The surface this nanobody covers is a mostly helical face of a cytochrome c oxidase copper chaperone from Agaricomycotina fungi. Charged and greasy side chains share one helix, which leads through a short loop into a second, largely hydrophobic patch. All the structures and binding outcomes described here come from computation, and none has been measured.

The target sequence is: MSVVAKAGAPAAESCPMPAKNPLNPQGLKPCCACPQTKSERDDCFLRYDPSEAPSKCADVLQKHIACMRSYGFDV

The starting nanobody is: QVQLVESGGGLVQPGGSLRLSCAASGFNADDYMMYWVRQAPGKGPEWLSHMISDGDRTKYTDSVKGRFTISRDNAKNTLYLQMNSLKPDDTAVYYCVALDLFHPPLKYWGQGTQVTVSS

In silico complex, binder last:
């Protein structure tokens, strides 16, 4: 049977995001797209021991992840 | 894949110094928080110091503050721990750890390097 509908053709799924996608028309780099939420995450992670930081900083981390995703970054 | 390789441990007399290195590969420094942990015989792991990816912001546990210095060479993707004024109580296996800042609590550990402070 050669008529197999090959789900998720690899070439189409593996295509890189365009350098300027509709969510990131300015072409911002990941390091620079969300500076305010990045600063808030980093401040919180510096405040707590690394064993506590993931739980204590969950809210600020999720805000930064949401901001990054709003630019189309796959985080 | 993420890899962490510690080096620089050894035997040193009290009052001496050692510099530990952690060569990191397989990740962007901006995506991970790197830190040092030690485990003395018969004790649980103790966090010592960490540095966040955006530069020279650092924090130390009280027992090493003023004696140990964490630093990073971004060109070599290497984390350092300069340990001065070493005491017998500093004897432990020292580990480098990388915490994934986008998928905590996912962490990667190095193999550890033994530091022994004895006269």
């Amino acid at each position: 049977m050669s008529v197999v509908a090959k789900a998720g053709a690899p070439a189409a799924e593996s295509c890189p995001m365009p350098a300027k996608n509709p969510l990131n028309p300015q072409g911002l780099k990941p390091c620079c797209a969300c500076p305010q939420t990045k600063s808030e995450r980093d401040d919180c992670f510096l405040r707590y021991d690394p064993s506590e930081a993931p739980s204590k900083c969950a809210d600020v981390l999720q805000k930064h992840i949401a901001c990054m995703r709003s630019y189309g970054f796959d985080v | 894949q993420v890899q962490l390789v510690e080096s620089g441990g050894g035997l040193v007399q009290p009052g001496g110094s050692l510099r530990l290195s952690c060569a990191a590969s397989g990740f962007n420094a901006d995506d991970y928080m790197m830190y040092w942990v030690r485990q003395a015989p018969g004790k649980g792991p103790e966090w010592l110091s960490h540095m966040i990816s955006d530069g020279d912001r650092t924090k130390y546990t009280d027992s090493v503050k003023g004696r140990f210095t964490i630093s990073r060479d971004n060109a070599k993707n290497t984390l350092y721990l300069q340990m001065n004024s070493l005491k017998p109580d500093d004897t432990a296996v020292y580990y480098c750890v990388a915490l994934d800042l986008f998928h905590p609590p996912l962490k990667y550990w190095g193999q550890g390097t033994q530091v022994t402070v004895s006269s």

Residues are numbered sequentially along each chain, without an antibody numbering scheme. At the start, the binder's CDR2 lies along the target's D42 to R47 stretch, while CDR3 reaches toward the target's L61, H64 and I65. Each round changes the best design so far and is compared with it.

What happens with P105E, in the binder's CDR3? Predicted affinity rises, and the change is kept. Neither proline nor glutamate holds a lasting contact with the target, so any benefit is probably indirect. The binder's neighboring P104 now rests against the target's F45, and its H50 gains a hydrogen bond to the backbone of the target's L46. Removing a rigid proline may let the loop settle differently.

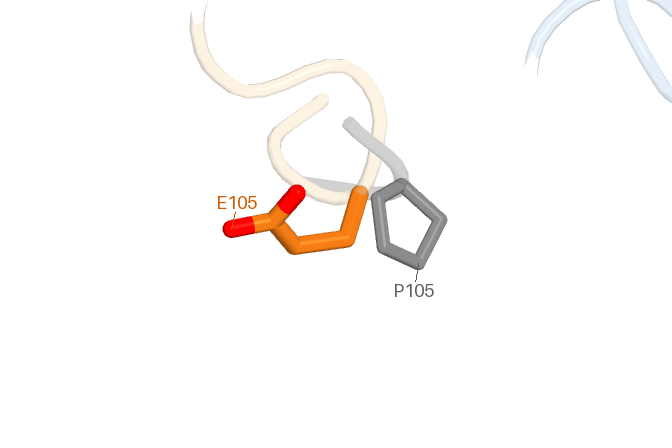
P105E, with no target residue near enough to draw; close-ups show the old side chain in gray, the new one in orange and target residues in blue. These views use one predicted model apiece and draw its polar contacts as dashes; some don't hold up in repeat predictions, and the text doesn't count them.

How does F102V, also in CDR3, fare? It is predicted to be damaging and is dropped. The phenylalanine spreads across the target's H64, I65, M68 and V75, a largely hydrophobic patch. With valine, the binder can no longer be placed reliably, so there are no new contacts to read. The short, branched side chain probably cannot span the surface that the ring covers.

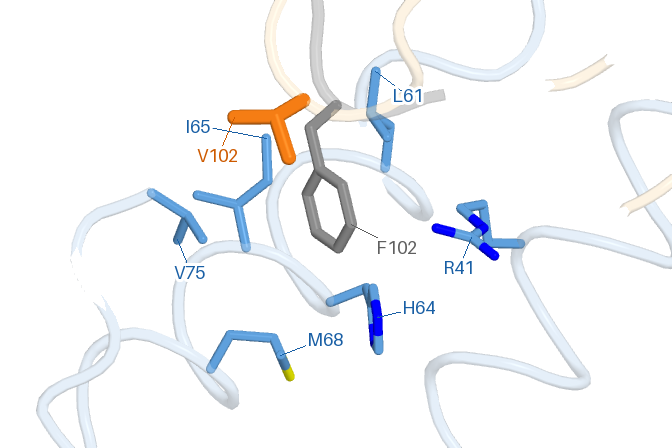
F102V beside the target's H64, I65, M68 and V75.

What does I52Y do in CDR2? Predicted affinity falls sharply, and isoleucine stays. It lies against the target's D42 and L46, on the side of the helix, whereas the tyrosine variant yields no trustworthy model of the complex. A plausible reading is that a broad, stiff ring does not fit this close to the helix.

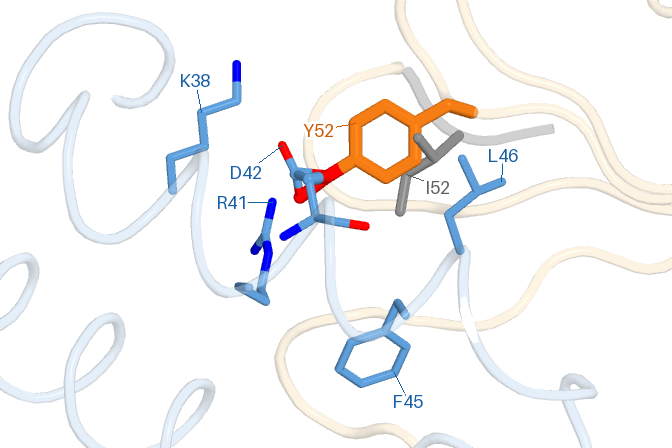
I52Y with the target's D42, F45 and L46.

And I52K+R57N+L101F, spread over CDR2 and CDR3? The combination is predicted to be damaging and is set aside. N57 still touches the target's L46 but gives up arginine's salt bridge to D43, which the binder's K52 takes over while staying against D42 and L46. F101 meets the target's R41 and F45, as leucine does. Elsewhere, the binder's M33 and H50 lose the target's P50, while its L99 and K107 pick it up. With so much rearranged, no single change can be blamed.

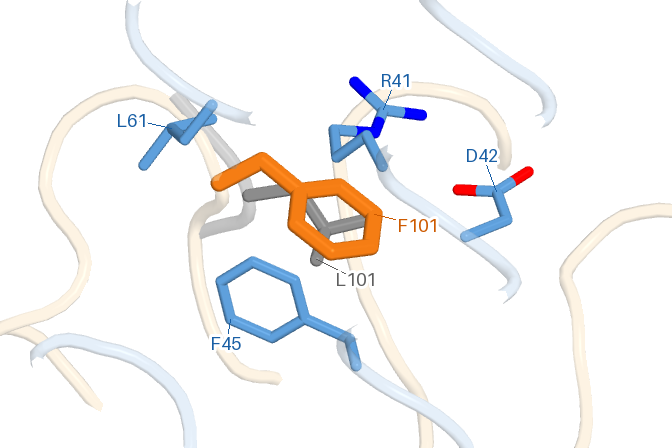
L101F near the target's R41, D42, F45 and L61.

Where does T58N+K59Q+F102I lead? Predicted affinity falls, so none of these is kept. In CDR2, position 58 only grazes the target's L46 with either side chain. Q59 loses lysine's salt bridge to the target's D49 and its hydrogen bond to the backbone of R47. In CDR3, I102 holds only V75 of the target patch that phenylalanine covers. Either loss could matter, and the second echoes the valine result.

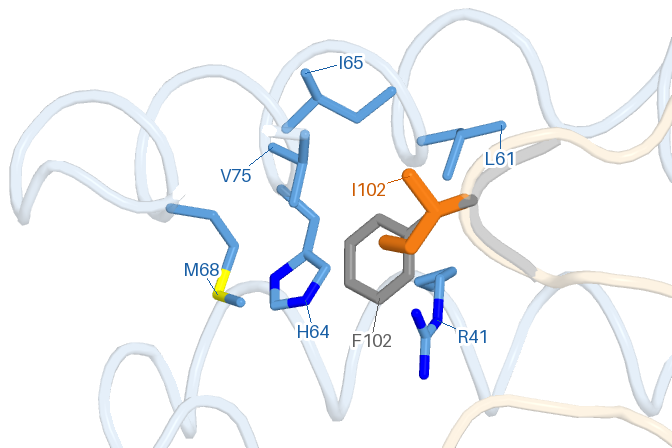
F102I facing the target's H64, I65, M68 and V75.

What comes of H50S+R57K+L99Q? Together they are predicted to be advantageous, and all three are carried forward. In CDR2, S50 gives up histidine's hydrogen bonds to the backbone of the target's F45 and L46, while K57 keeps the D43 salt bridge and adds a hydrogen bond to the target's S39. In CDR3, leucine only brushes the target, but Q99 lies against F45 and hydrogen-bonds to the backbone of P50. Glutamine suits such a spot, with a carbon stem for the ring and an amide for the backbone, though the credit belongs to the set.

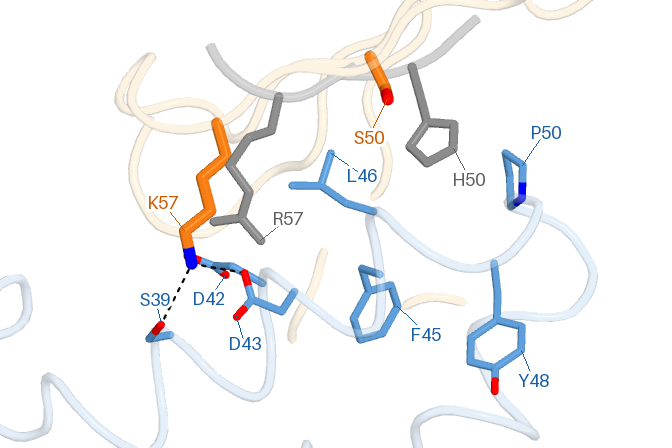
R57K and H50S with the target's S39, D43, F45, L46 and P50.

Does M33V, in CDR1, make a difference? It is predicted to be tolerated, with no clear gain, so methionine stays for this round. Valine keeps the contact with the target's F45 but is too short for L46, and the binder's D31 loses a salt bridge to the target's R41. The extra reach of methionine seems dispensable.

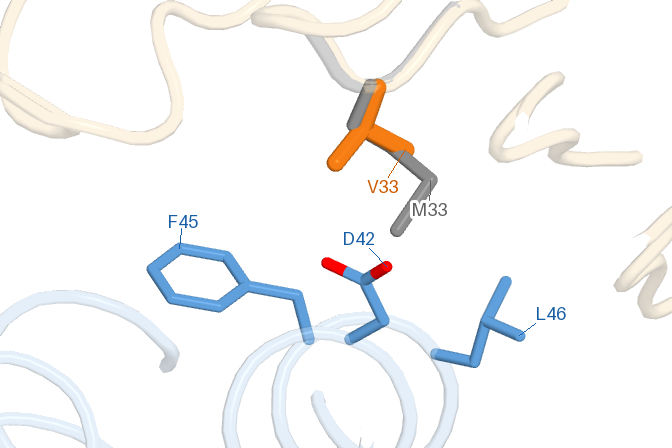
M33V next to the target's D42, F45 and L46.

How about F102L? Predicted affinity falls, and the phenylalanine is retained. The ring sits firmly on the target's H64, I65 and V75, while leucine only skims R41, L61, I65 and V75. Since leucine is also hydrophobic, the patch appears to ask for size and a flat shape as well as greasiness.

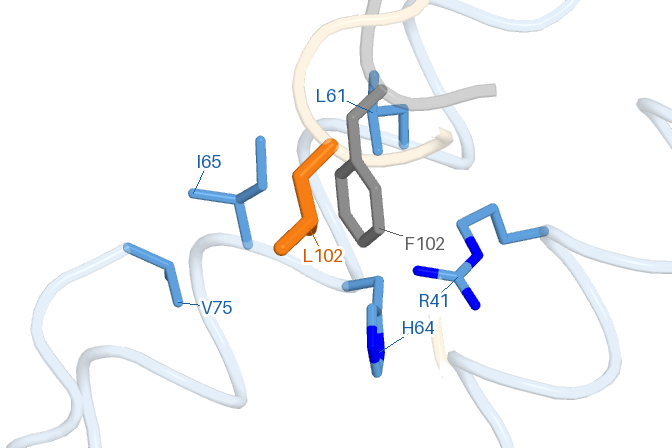
F102L among the target's R41, L61, H64, I65 and V75.

What is the effect of S53D, in CDR2? Predicted affinity holds about level, and the change is not adopted. Serine has no stable partner, whereas aspartate forms salt bridges with the target's K38 and R41. It also sits near the target's negative D42, and the binder loses both the D31 salt bridge to R41 and Q99's hold on F45 and P50. The gains and losses may simply cancel.

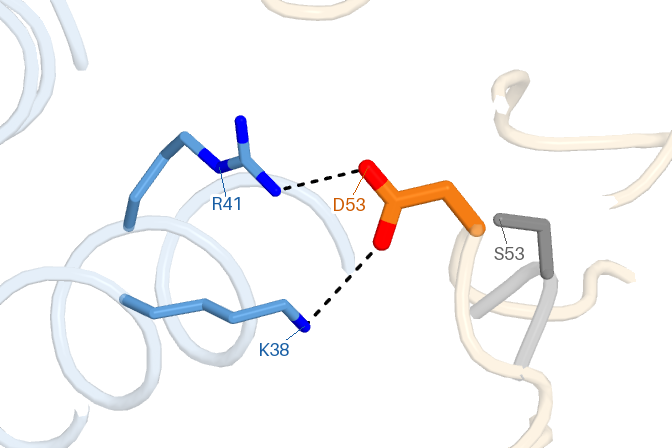
S53D with the target's K38 and R41.

What about E105Q, back in CDR3? It is predicted to be tolerated but no improvement, so glutamate remains. Both side chains make only glancing contact with the target's P54. The negative charge therefore seems unimportant, which fits the idea that the earlier gain here came from removing proline.

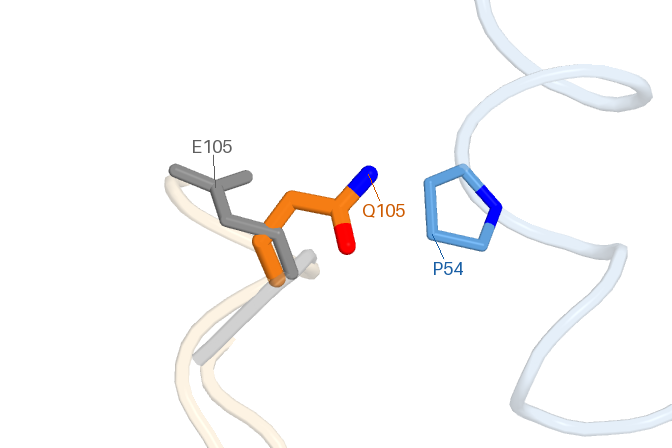
E105Q beside the target's P54.

How does the design respond to L101S, in CDR3? Predicted affinity is essentially unchanged, and leucine is left in place. It leans on the target's R41 and F45, while serine only just reaches R41 and L61. The binder shifts on the target, loosening a few other contacts but bringing its F102 onto the target's M68. That adjustment may make up for the missing leucine.

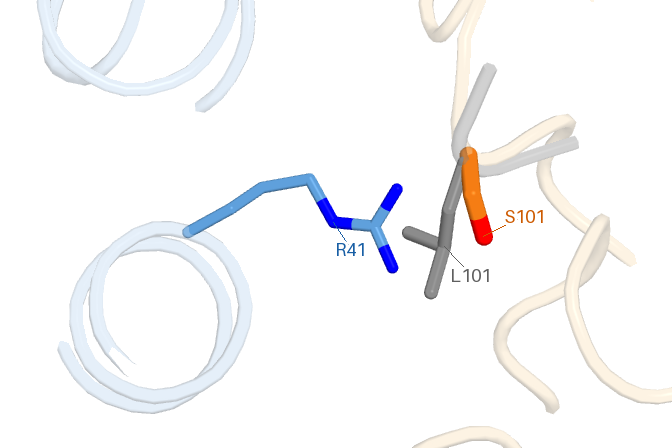
L101S near the target's R41, with the old binder laid onto the new pose.

What follows from P104L, further along CDR3? This change is predicted to be damaging and is discarded. Leucine touches the same target residues as proline, namely F45, P54 and L61. The losses are nearby, where the binder's Q99 lets go of the target's F45 and P50, and its K107 also leaves P50. Proline's ring restrains the backbone, so it may be holding the loop in a shape that serves its neighbors.

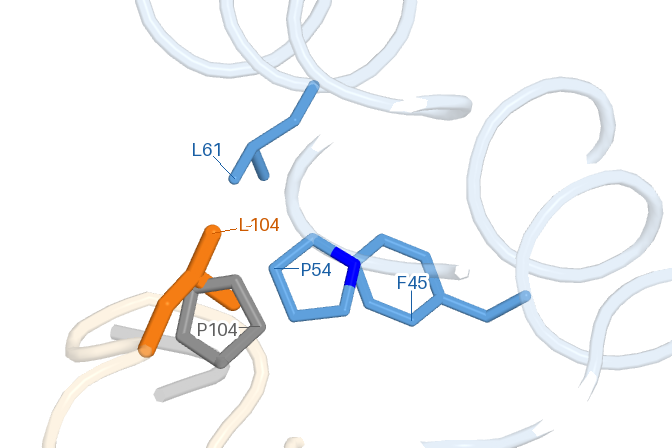
P104L against the target's F45, P54 and L61.

Does K59Y, in CDR2, move things? Predicted affinity stays roughly where it is, and lysine is kept. In this design it rests on the target's L46 and hydrogen-bonds to that residue's backbone, while tyrosine makes only faint contact. The binder's framework residue W47 gains contacts with the target's Y48 and D49, perhaps in compensation. Lysine does not look essential here.

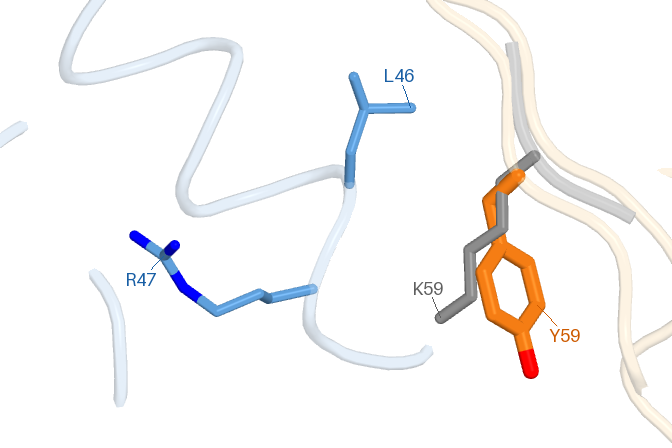
K59Y with the target's L46 and R47.

What does D30Q+Q99A+F102L bring? Predicted affinity falls, and the set is rejected. In CDR1, Q30 loses a backbone hydrogen bond with the target's R41. Alanine at 99 reaches neither F45 nor P50 on the target, L102 keeps I65 and V75 but loses H64, and the binder sits differently overall. F102L is already unfavorable alone, so this round cannot tell us what the other two cost.

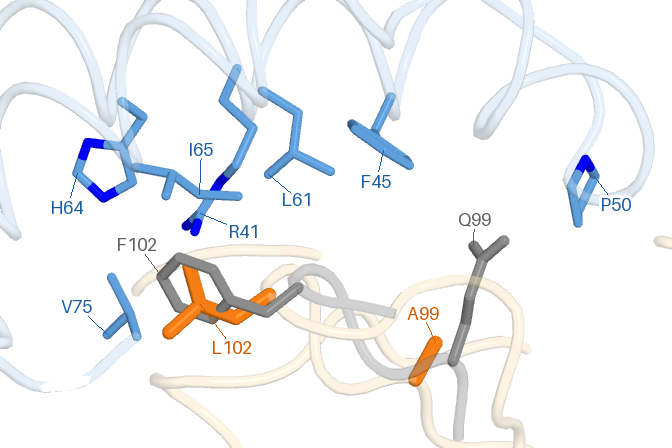
F102L and Q99A with the target's F45, P50, H64, I65 and V75.

And P104G? It is predicted to be damaging, so proline stays. With no side chain, glycine hardly meets the target's F45 and P54 and loses L61 altogether, and the binder's K107 slips off the target's P50. Both a larger and a smaller residue now do worse here, which suggests that proline supplies a useful mix of compact packing and stiffness.

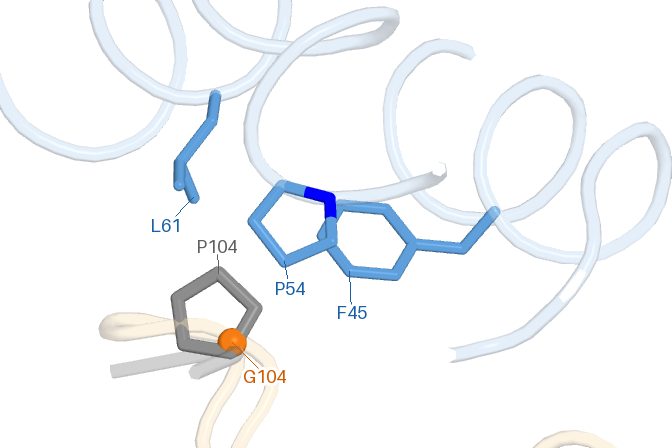
P104G near the target's F45, P54 and L61.

How does M33V+Y35F+D100H turn out? Predicted affinity rises, and this becomes the best design so far. In CDR1, V33 only brushes the target's F45, and F35 keeps tyrosine's contact with the target's P50 without the hydroxyl. In CDR3, H100 lightly touches F45, where aspartate has no regular partner. The binder's W47 also gains the target's D49, and its F102 gains R41. M33V alone is neutral, which points to the other changes or to the combination. Shedding a hydroxyl and a negative charge near hydrophobic surface could help, but neither is tested alone.

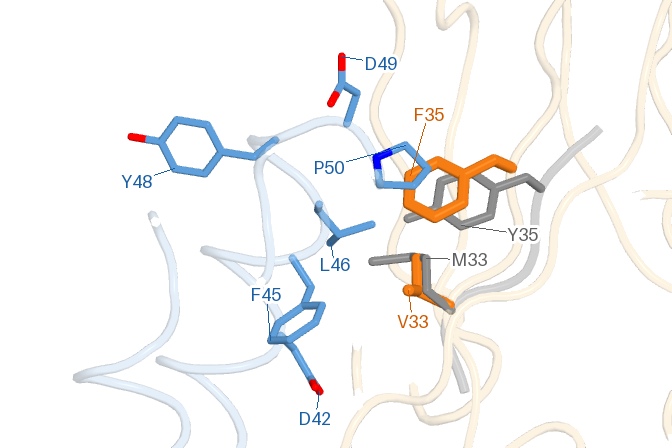
M33V and Y35F with the target's F45, L46, D49 and P50.

What happens with M51L+F102L+P104L? Predicted affinity drops steeply, and the design is abandoned. Position 51, in CDR2, is marginal to the target's L46 either way. L102 trades the ring's broad coverage for fleeting touches, and although L104 keeps proline's partners, the binder moves and its Q99 loses the target's P50. Both CDR3 changes are unfavorable separately, so their costs probably add up.

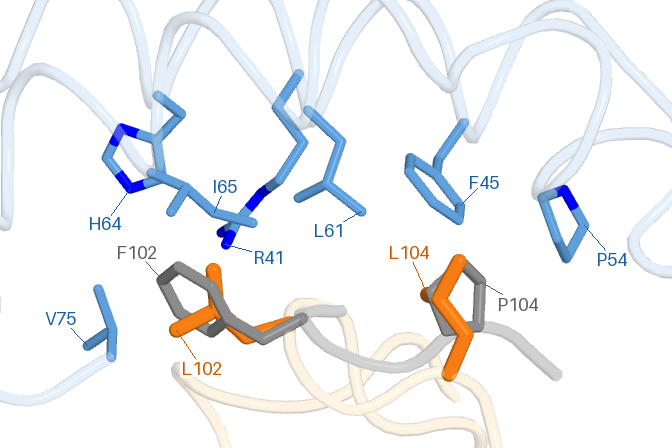
F102L and P104L with the target's F45, P54, L61, H64, I65 and V75.

What does S50G do in CDR2? It is predicted to be advantageous and is kept. Serine and glycine both have only slight contact with the target's L46, and the one other difference is that the binder's K57 stops leaning on L46. The contacts do not explain the gain. Glycine may relieve crowding or spare the burial of a hydroxyl, but that is conjecture.

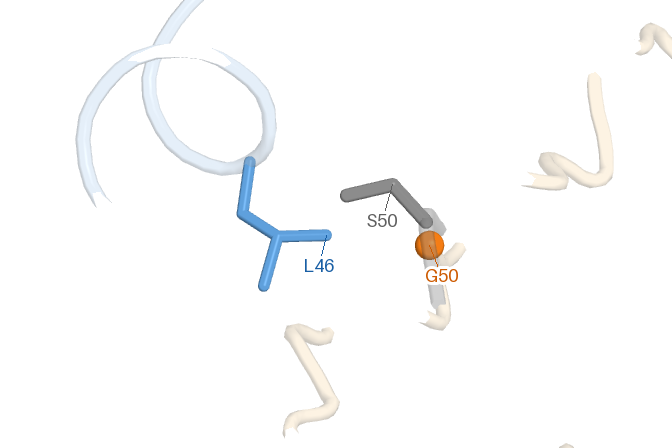
S50G beside the target's L46.

That makes the S50G design the best overall. Relative to the start it carries M33V+Y35F+H50G+R57K+L99Q+D100H+P105E, its predicted affinity is far higher, and its interface is modelled with confidence.

The final sequence is: QVQLVESGGGLVQPGGSLRLSCAASGFNADDYVMFWVRQAPGKGPEWLSGMISDGDKTKYTDSVKGRFTISRDNAKNTLYLQMNSLKPDDTAVYYCVAQHLFHPELKYWGQGTQVTVSS

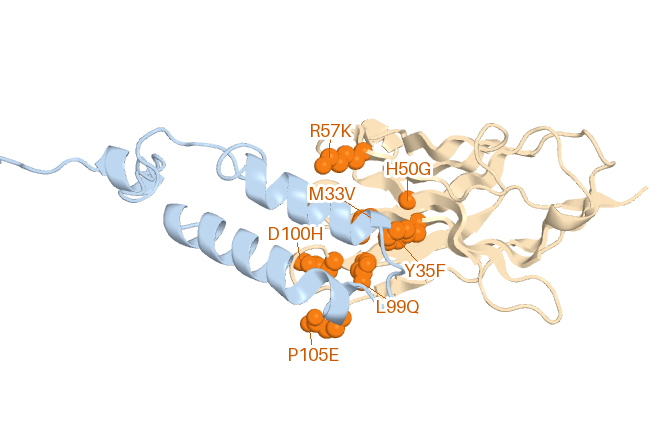
The whole final complex, with the target in pale blue, the binder in pale orange and side chains that differ from the start as orange spheres.

So what does this target want from a binder? The predictions favor a large aromatic side chain at binder position 102, covering the target's H64, I65, M68 and V75, and a proline at 104, against F45, P54 and L61. At 52 they favor isoleucine, fitted closely to the target's D42 and L46. Every design that replaces one of these three is predicted to bind less well.

Around those anchors, the favored design surrounds the target's F45 with V33, Q99 and L101, and its P50 with F35, W47, Q99 and K107. Charged partners line the edge, with the binder's K57 reaching the target's S39 and D43, and its D54 pairing with K38. The glutamine at 99 and lysine at 57 look well matched, though they are only tested in combinations. Position 50 does best with glycine and 105 with a polar residue in place of proline, while 33, 59 and 101 allow some variety.

The things to avoid, by these predictions, are a smaller aliphatic residue at 102, a bulky ring at 52, and leucine or glycine at 104. Extra salt bridges, like those made by aspartate at 53, bring no expected gain when other contacts are lost along the way.